The surface this binder covered has two parts. Along the target's helices lies a patch of tyrosines, glycine and proline, flanked by charged side chains. Beside it, a stretch of strands and loop presents a tryptophan among lysines and arginines.

The target is a DNA-binding protein from Bacillota: MIQNQELLKGSSSILILKMLEKEPMYGYQMIKTIEERSNCAFQWKEGSLYPILYSMEKKGLIKSYWKEEIRKRKYYEITSMGMKEVKKLENDWQLFSQSMKVLLGGAL

The starting design was an 81-residue minibinder: MSAAEKEALKLFAKKDDKYLSEFKAEGVKKIDEEFKDFYYDAFFKKLDELASKNSDLSGEQLAIESFKASEKAAKELIAKQ

Structure prediction before any mutation:
């Protein structure tokens, strides 16, 4: 489990956008998906996730709606602005990751 | 977003662990995904409403009023069960 709060905060937006790039999702679904696919390296709390979703929606990167089935759930979906943002964030994270590997792997 | 709004979000994240735990202990028998969605939706809906209309409220005041909205929504949901 990742303990560093700065790493967790810095990675949340790109991870949320990546998940929503594929399909709309509700909050609990996002929490479970990231936990499973990261082998429990990421264990998000609702108290941490929902402020991020609120901020991303205010920025226009995602939007939300209620979907009515047997249960009502609040779904989030990526916007066209969010699609552009995830491309930028992926490029930045790829460069960041490669740079950290080089610097920590011996260049420092 | 305003500085007050950002502060209210920080307070939500900090207090959510305590509020939800205390709310569970007050006799809520069923905390599921639907309940949580209503609880959080009420908070952020009220936060957005107040932040959009009131420039004088502090981040603490925004959080308090938004939490009251969450409690009201939670009580209404419990009453329907």
């Amino acid at each position: 489990m990742i303990q560093n709060q700065e790493l967790l905060k810095g990675s949340s937006s790109i991870l949320i956008l990546k998940m929503l790039e594929k399909e709309p999702m509700y909050g609990y679904q996002m929490i479970k998906t990231i936990e499973e696919r990261s082998n429990c390296a990421f264990q998000w709390k609702e108290g941490s996730l929902y402020p991020i979703l609120y901020s991303m929606e205010k920025k226009g990167l995602i939007k939300s709606y209620w979907k009515e089935e047997i249960r009502k759930r609040k779904y989030y979906e990526i916007t066209s602005m969010g699609m552009k943002e995830v491309k930028k964030l992926e490029n930045d994270w790829q460069l960041f990751s490669q740079s950290m590997k080089v610097l920590l792997g011996g260049a420092l | 977003m305003s500085a007050a709004e950002k502060e209210a979000l920080k307070l939500f994240a900090k207090k959510d662990d305590k509020y939800l735990s205390e709310f569970k202990a007050e006799g809520v028998k069923k905390i599921d995904e639907e309940f949580k969605d209503f609880y959080y939706d009420a908070f952020f809906k009220k936060l957005d409403e107040l932040a959009s209309k009131n420039s004088d409220l502090s981040g603490e005041q925004l959080a308090i009023e938004s939490f009251k909205a969450s409690e009201k929504a939670a009580k209404e949901l419990i009453a329907k069960q």

All structures and binding effects described here were computed, not measured. The binder's first helix lay against the target's Gly47, Pro51 and Tyr54, while its second ran from the target's Tyr28 and Trp66 across Tyr50 to Tyr54 and Lys58. Each step made a few substitutions in the baseline, the best design up to that point.

The first step was Ala13Val/Leu47Tyr. In the binder's first helix, Ala13 grazed the target's Gly47, and in its second, Leu47 rested on the target's Tyr54. Predicted binding was far weaker. Val13 made only glancing contacts and Tyr47 stayed on Tyr54, but the binder's Glu5 lost its hydrogen bond to that ring and its salt bridge to the target's Lys58. The extra bulk may have nudged the first helix out of place.

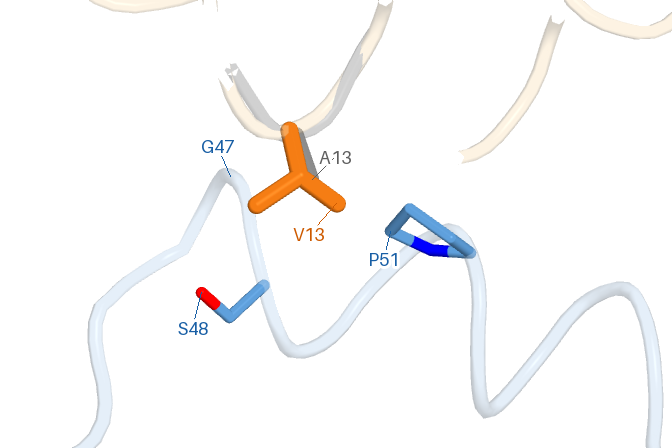
Ala13Val near the target's Gly47, Ser48 and Pro51, with the old side chain in gray, the new one in orange and target residues in blue. Each close-up shows one of several predicted models, with close polar atoms joined by dashes; some don't hold up in repeat predictions, and the text doesn't count them.

Next came Asp32Glu/Asp41Leu. Asp32, in a loop, paired with the target's Arg71, while Asp41 lay on the target's Trp66 and paired with its Lys74. The variant ranked far worse, and no reliable binding arrangement emerged. Glutamate keeps the charge and leucine does not, so losing the Lys74 salt bridge is a plausible, unproven cause.

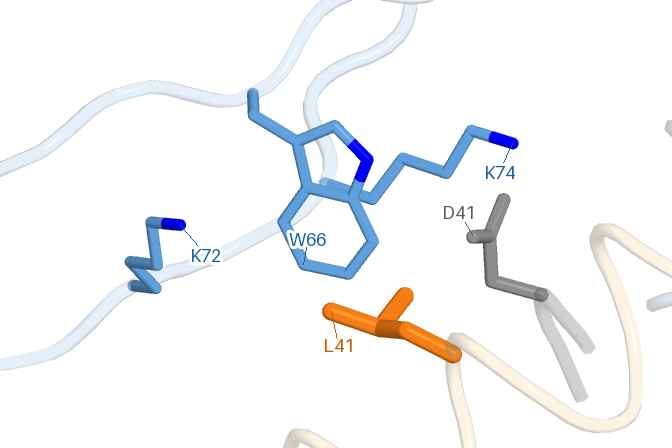
Asp41Leu, overlaid on the earlier design's pose, with the target's Trp66, Lys72 and Lys74.

Phe38Gln/Ala73Val changed a second-helix residue that just brushed the target's Trp66 and a third-helix residue with no lasting target contact. Computed binding went up, and this became the baseline. Gln38 settled against Trp66, while Val73 stayed off the interface. A flexible, polar side chain may suit this charged neighborhood, though an indirect effect of the valine is also possible.

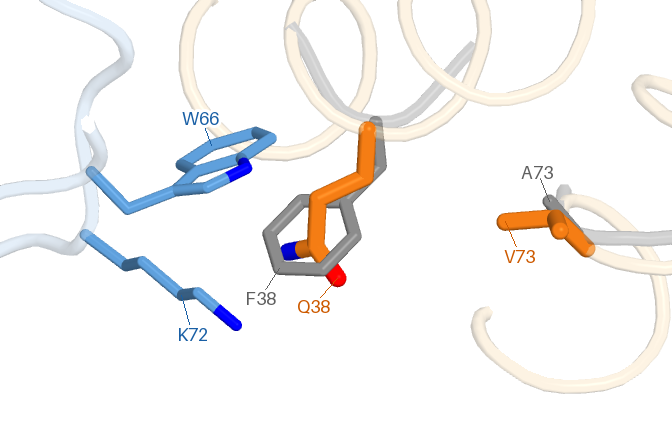
Phe38Gln/Ala73Val, shown with the target's Trp66 and Lys72.

In Asp37Glu/Asp56Gly/Glu76Lys, only Asp37 had been in steady contact with the target, touching Trp66 and hydrogen bonding to Tyr50 and the backbone of Lys74. The trio was predicted to stabilize the complex and was carried forward. The longer Glu37 reached the target's Tyr28, as did the binder's Lys36, and Glu5 packed onto the target's Tyr54. Extra reach may have helped, but the two remote substitutions could also have contributed.

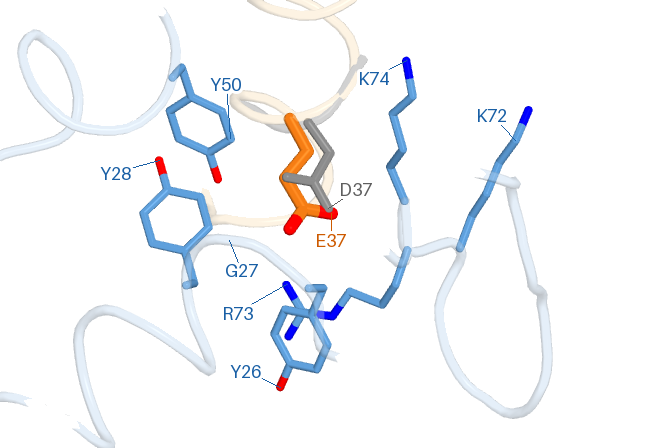
Asp37Glu among the target's Tyr28, Tyr50, Arg73 and Lys74.

Glu33Val/Phe44Thr altered both ends of the second helix's contact strip. Glu33 lay on the target's Tyr28 and formed a salt bridge with its Arg73, and Phe44 nestled among the target's Tyr50, Pro51 and Tyr54. This design was predicted to bind much worse. Val33 kept Tyr28 but had no charge to offer Arg73, and the small Thr44 reached only Tyr54. Either loss could explain the drop.

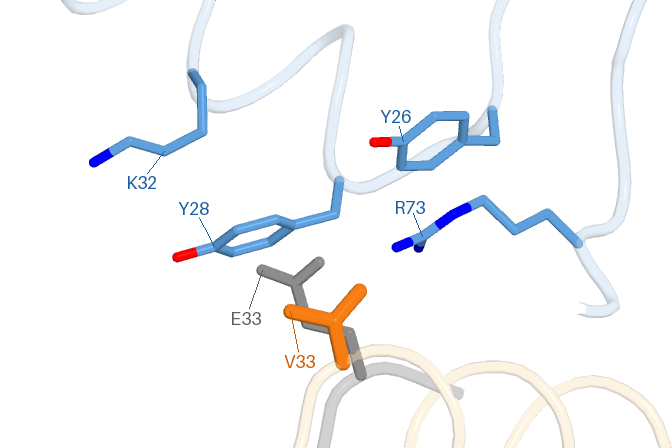
Glu33Val beside the target's Tyr26, Tyr28, Lys32 and Arg73.

Glu33Phe/Glu37Pro replaced both glutamates touching the target's Tyr28, including the partner of its Arg73. Computed binding fell sharply, leaving no trustworthy pose to inspect. Proline lacks the backbone hydrogen that a helix needs, so distortion may have compounded the loss of negative charge.

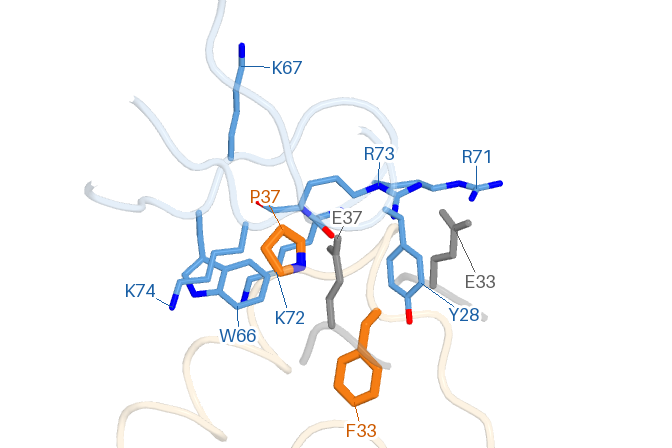
Glu37Pro and Glu33Phe, overlaid on the earlier design's pose, near the target's Tyr28, Trp66, Arg73 and Lys74.

The same glutamates on the target's Tyr28 were then changed by Glu33Arg/Glu37Asp. The result ranked worse. Arg33 kept Tyr28 but paired with the target's Glu46 instead of Arg73, while the binder's Lys36 lost its own bridge to Glu46. The shorter Asp37 lay on the target's Trp66. The new salt bridge seems merely to have displaced an existing one.

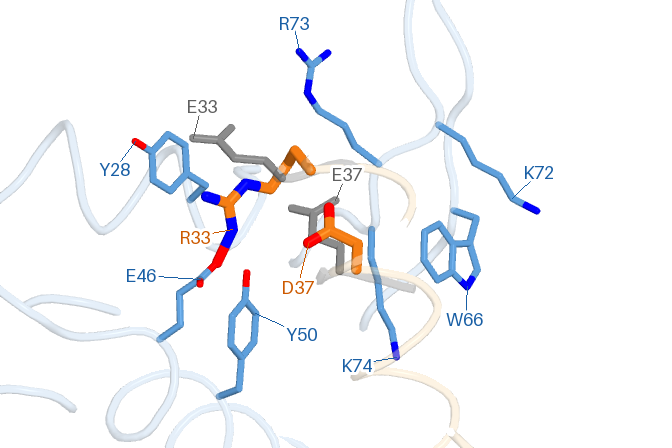
Glu37Asp and Glu33Arg with the target's Tyr28, Glu46, Trp66 and Arg73.

Phe12Tyr/Phe44Tyr added a hydroxyl to each of two rings. Both touched the target's Tyr50 and Pro51, with Phe12 also covering its Gly47 and Phe44 its Tyr54. Predicted binding was much weaker. Tyr44 kept its neighbors, but Tyr12 no longer held any steady contact, and the binder's Leu9 came off Pro51. This closely packed patch probably has little room for a hydroxyl, which is costly to bury without a partner.

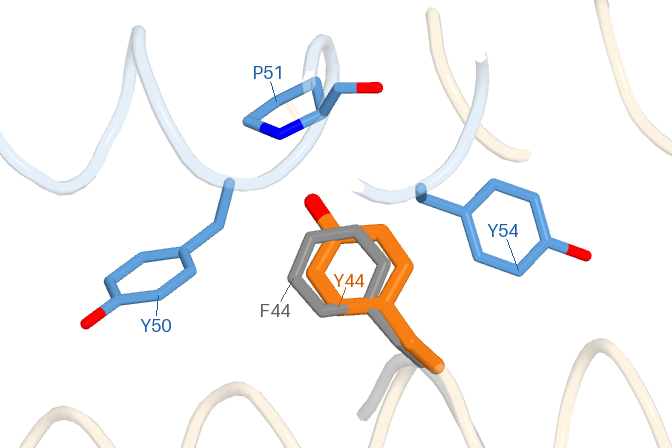
Phe44Tyr against the target's Tyr50, Pro51 and Tyr54.

With Gln38His/Asp48Lys, the residues changed were the glutamine on the target's Trp66 and an aspartate that touched its Tyr54 and paired with its Lys58. The pair was predicted to destabilize the complex considerably. His38 remained on Trp66, whereas Lys48 only skimmed Tyr54. Putting a positive charge near Lys58 is the likelier culprit.

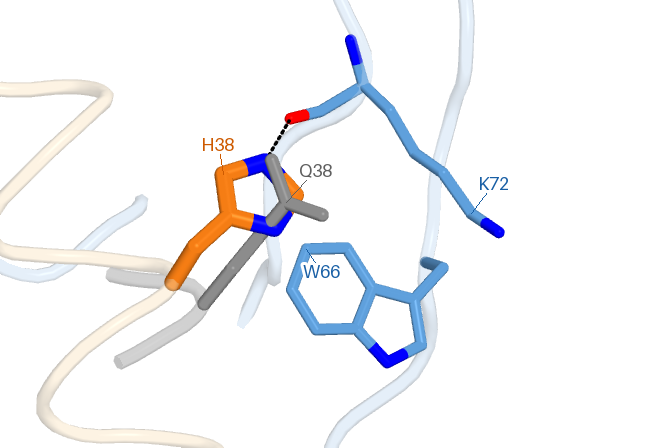
Gln38His next to the target's Trp66 and Lys72.

Met1Gln/Asp16Met involved the binder's first residue, which rested on the target's Ser55, and a first-helix aspartate with no stable contact. The design was predicted to bind better and became the baseline. Gln1 hydrogen bonded to Ser55, and Met16 packed against the target's Glu46 and Gly47. Methionine can cover the surface that glycine leaves open, and the swap also removed an acid from the vicinity of Glu46. Either substitution may have supplied the gain.

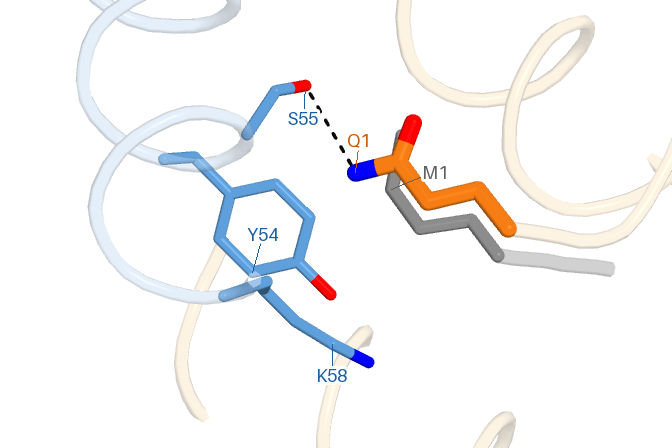
Met1Gln near the target's Tyr54, Ser55 and Lys58.

Leu9Lys/Phe44Leu changed two hydrophobic residues that shared the target's Pro51 and Tyr54, with Phe44 also on its Tyr50. It ranked far worse. Leu44 retained those partners, but Lys9 left the patch and only grazed the target's Ser55, and the binder's Gln1 and Glu5 lost their hydrogen bonds. A charge at this greasy spot may have loosened the start of the first helix.

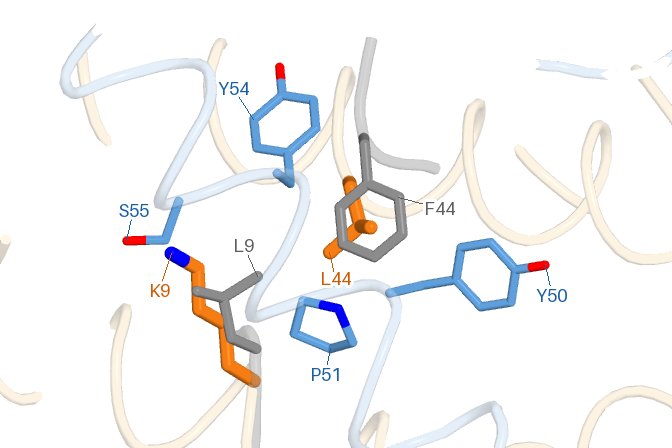
Phe44Leu and Leu9Lys with the target's Tyr50, Pro51, Tyr54 and Ser55.

Glu34Trp/Glu37Tyr/Asp48Lys followed. Glu34 touched the target's Arg71 and Lys72 and hydrogen bonded to the latter's backbone, despite the like charge of the target's Glu68 nearby. Glu37 now lay on the target's Tyr28 and Trp66 and hydrogen bonded to its Tyr50, while Asp48 paired with its Lys58. Computed binding dropped steeply. Trp34 kept only Lys72, Tyr37 shifted to the target's Arg73 and Lys74, and Lys48 again made little contact. Stripping so much negative charge from a binder facing basic residues probably outweighed any new packing.

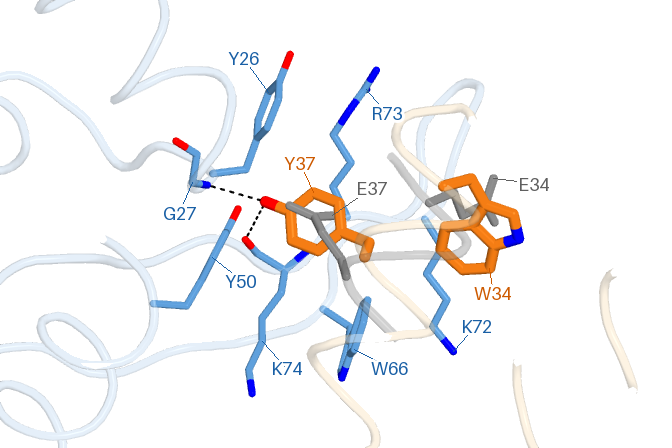
Glu37Tyr and Glu34Trp among the target's Tyr50, Trp66, Lys72, Arg73 and Lys74.

Glu33Arg/Glu37Leu returned to the partner of the target's Arg73 and the glutamate bonded to its Tyr50. Predicted binding was far weaker. Arg33 stayed on the target's Tyr28 without a salt bridge, and Leu37 packed against its Tyr50, Trp66, Arg73 and Lys74 but could not hydrogen bond. Broad packing apparently did not compensate for the lost polar interactions.

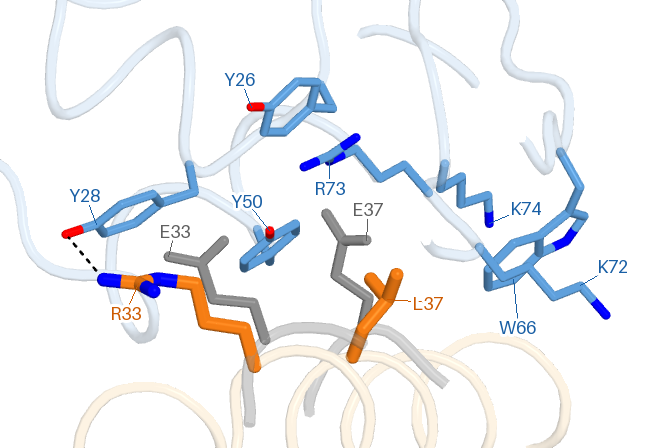
Glu37Leu and Glu33Arg with the target's Tyr28, Tyr50, Trp66 and Arg73.

Glu5Asp/Glu33Lys touched opposite ends of the interface, where Glu5 engaged the target's Tyr54 and Lys58, and Glu33 its Tyr28 and Arg73. The variant ranked much worse, and its placement on the target was uncertain. Aspartate may have been too short for its partners, and lysine may have been repelled by Arg73.

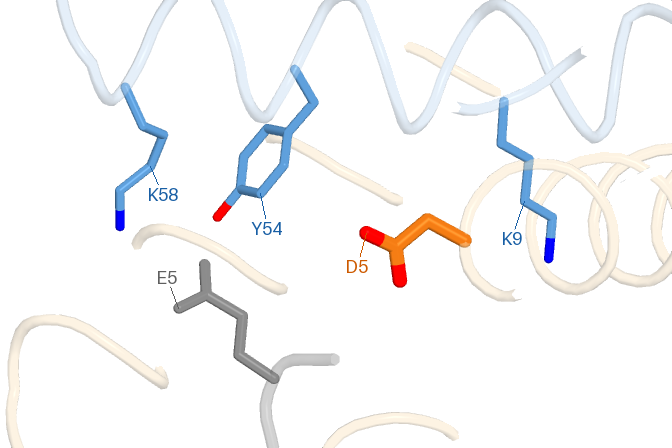
Glu5Asp, overlaid on the earlier design's pose, with the target's Lys9, Tyr54 and Lys58.

Glu5Leu/Phe12Asp/Glu34Asp replaced that same partner of the target's Tyr54 and Lys58, the ring on its Gly47 and Pro51, and the glutamate on its Arg71 and Lys72. These were predicted to destabilize the complex greatly. Asp34 gained salt bridges to the target's Arg71 and Arg73, but Leu5 and Asp12 hardly reached the surface, and other first-helix contacts fell away. The loss of that helix's grip probably dominated.

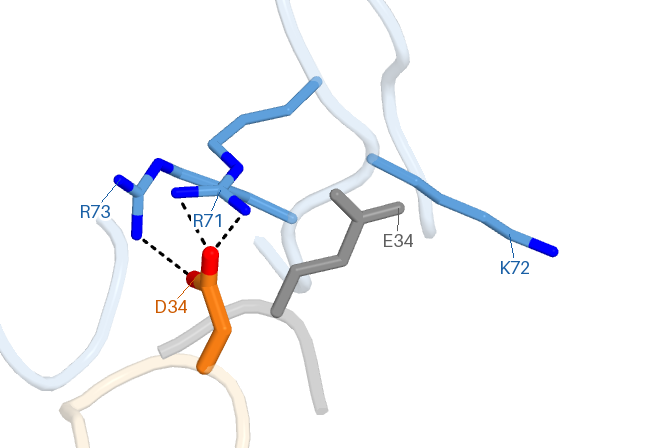
Glu34Asp beside the target's Arg71, Lys72 and Arg73.

Glu37Asp/Asp48Gly shortened the acid contacting the target's Tyr28, Tyr50 and Trp66, and removed the side chain on its Tyr54 and Lys58. Computed binding was essentially unchanged, and the baseline stayed. Asp37 kept Trp66 and the Tyr50 hydrogen bond, while Gly48 made almost no contact. Unless the two effects cancelled, either acid can serve at position 37, and the salt bridge from position 48 is dispensable.

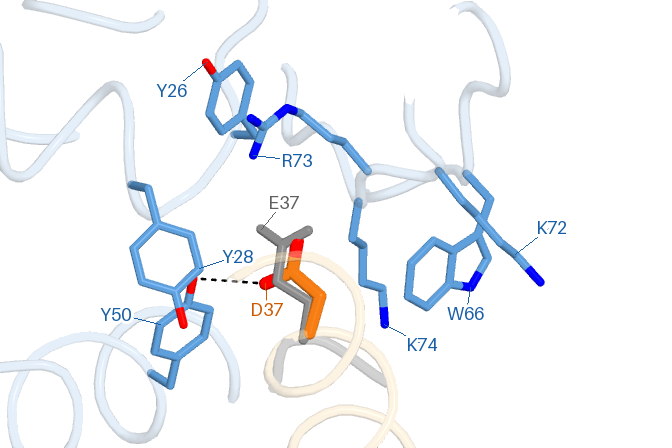
Glu37Asp with the target's Tyr28, Tyr50, Trp66 and Lys74.

Glu37Gln/Asp48Leu put neutral side chains in place of the same acids, the partners of the target's Tyr50 and Lys58. This design was predicted to bind far worse. Gln37 still hydrogen bonded to Tyr50 and touched the target's Trp66, while Leu48 only brushed its Tyr54 and Lys58. Since glycine had been tolerated at 48, the cause may have been the missing charge at 37, leucine's bulk, or both.

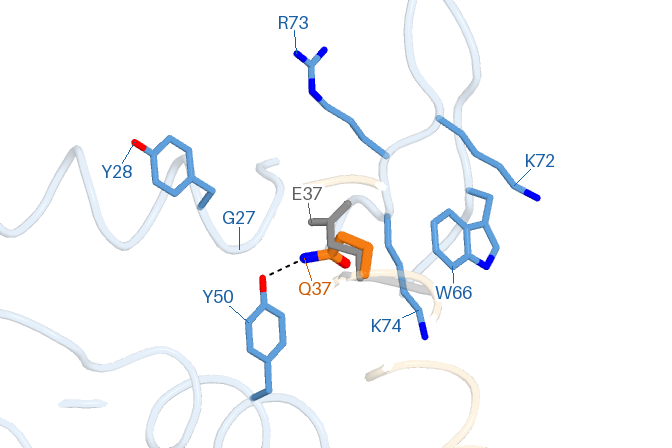
Glu37Gln among the target's Tyr28, Tyr50, Trp66, Arg73 and Lys74.

The best design overall carried Met1Gln/Asp16Met/Asp37Glu/Phe38Gln/Asp56Gly/Ala73Val/Glu76Lys. It ranked far better than the start and had a confidently predicted interface.

Its sequence was: QSAAEKEALKLFAKKMDKYLSEFKAEGVKKIDEEFKEQYYDAFFKKLDELASKNSGLSGEQLAIESFKASEKVAKKLIAKQ

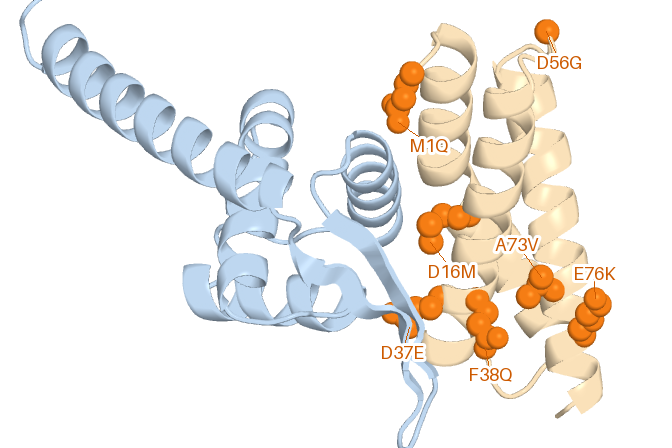
The final complex, with the target in pale blue, the binder in pale orange and side chains that differ from the start as orange spheres.

The predictions favor a binder with a close-fitting hydrophobic center and acidic flanks, although every step combined substitutions, so single-position preferences remain inferences. Over the target's Gly47, Tyr50, Pro51 and Tyr54, they favor the binder's Leu9, Phe12, Phe44 and Leu47, with a small Ala13 and a flexible Met16 alongside. Variants that added charge, hydroxyls or bulk at 9, 12, 13 or 47, or replaced Phe44, ranked much worse.

Around that center, the favored binder residues are Glu5 for the target's Tyr54 and Lys58, Glu33 for its Tyr28 and Arg73, an acid of either length at 37 near its Tyr50, and Asp41 for its Trp66 and Lys74. Glutamines at 1 and 38 suit the edges, by the target's Ser55 and Trp66. The predictions argue against positive charge at 33 or 48, proline within the second helix, and trading the flanking acids for hydrophobic side chains, even when those appear to pack well.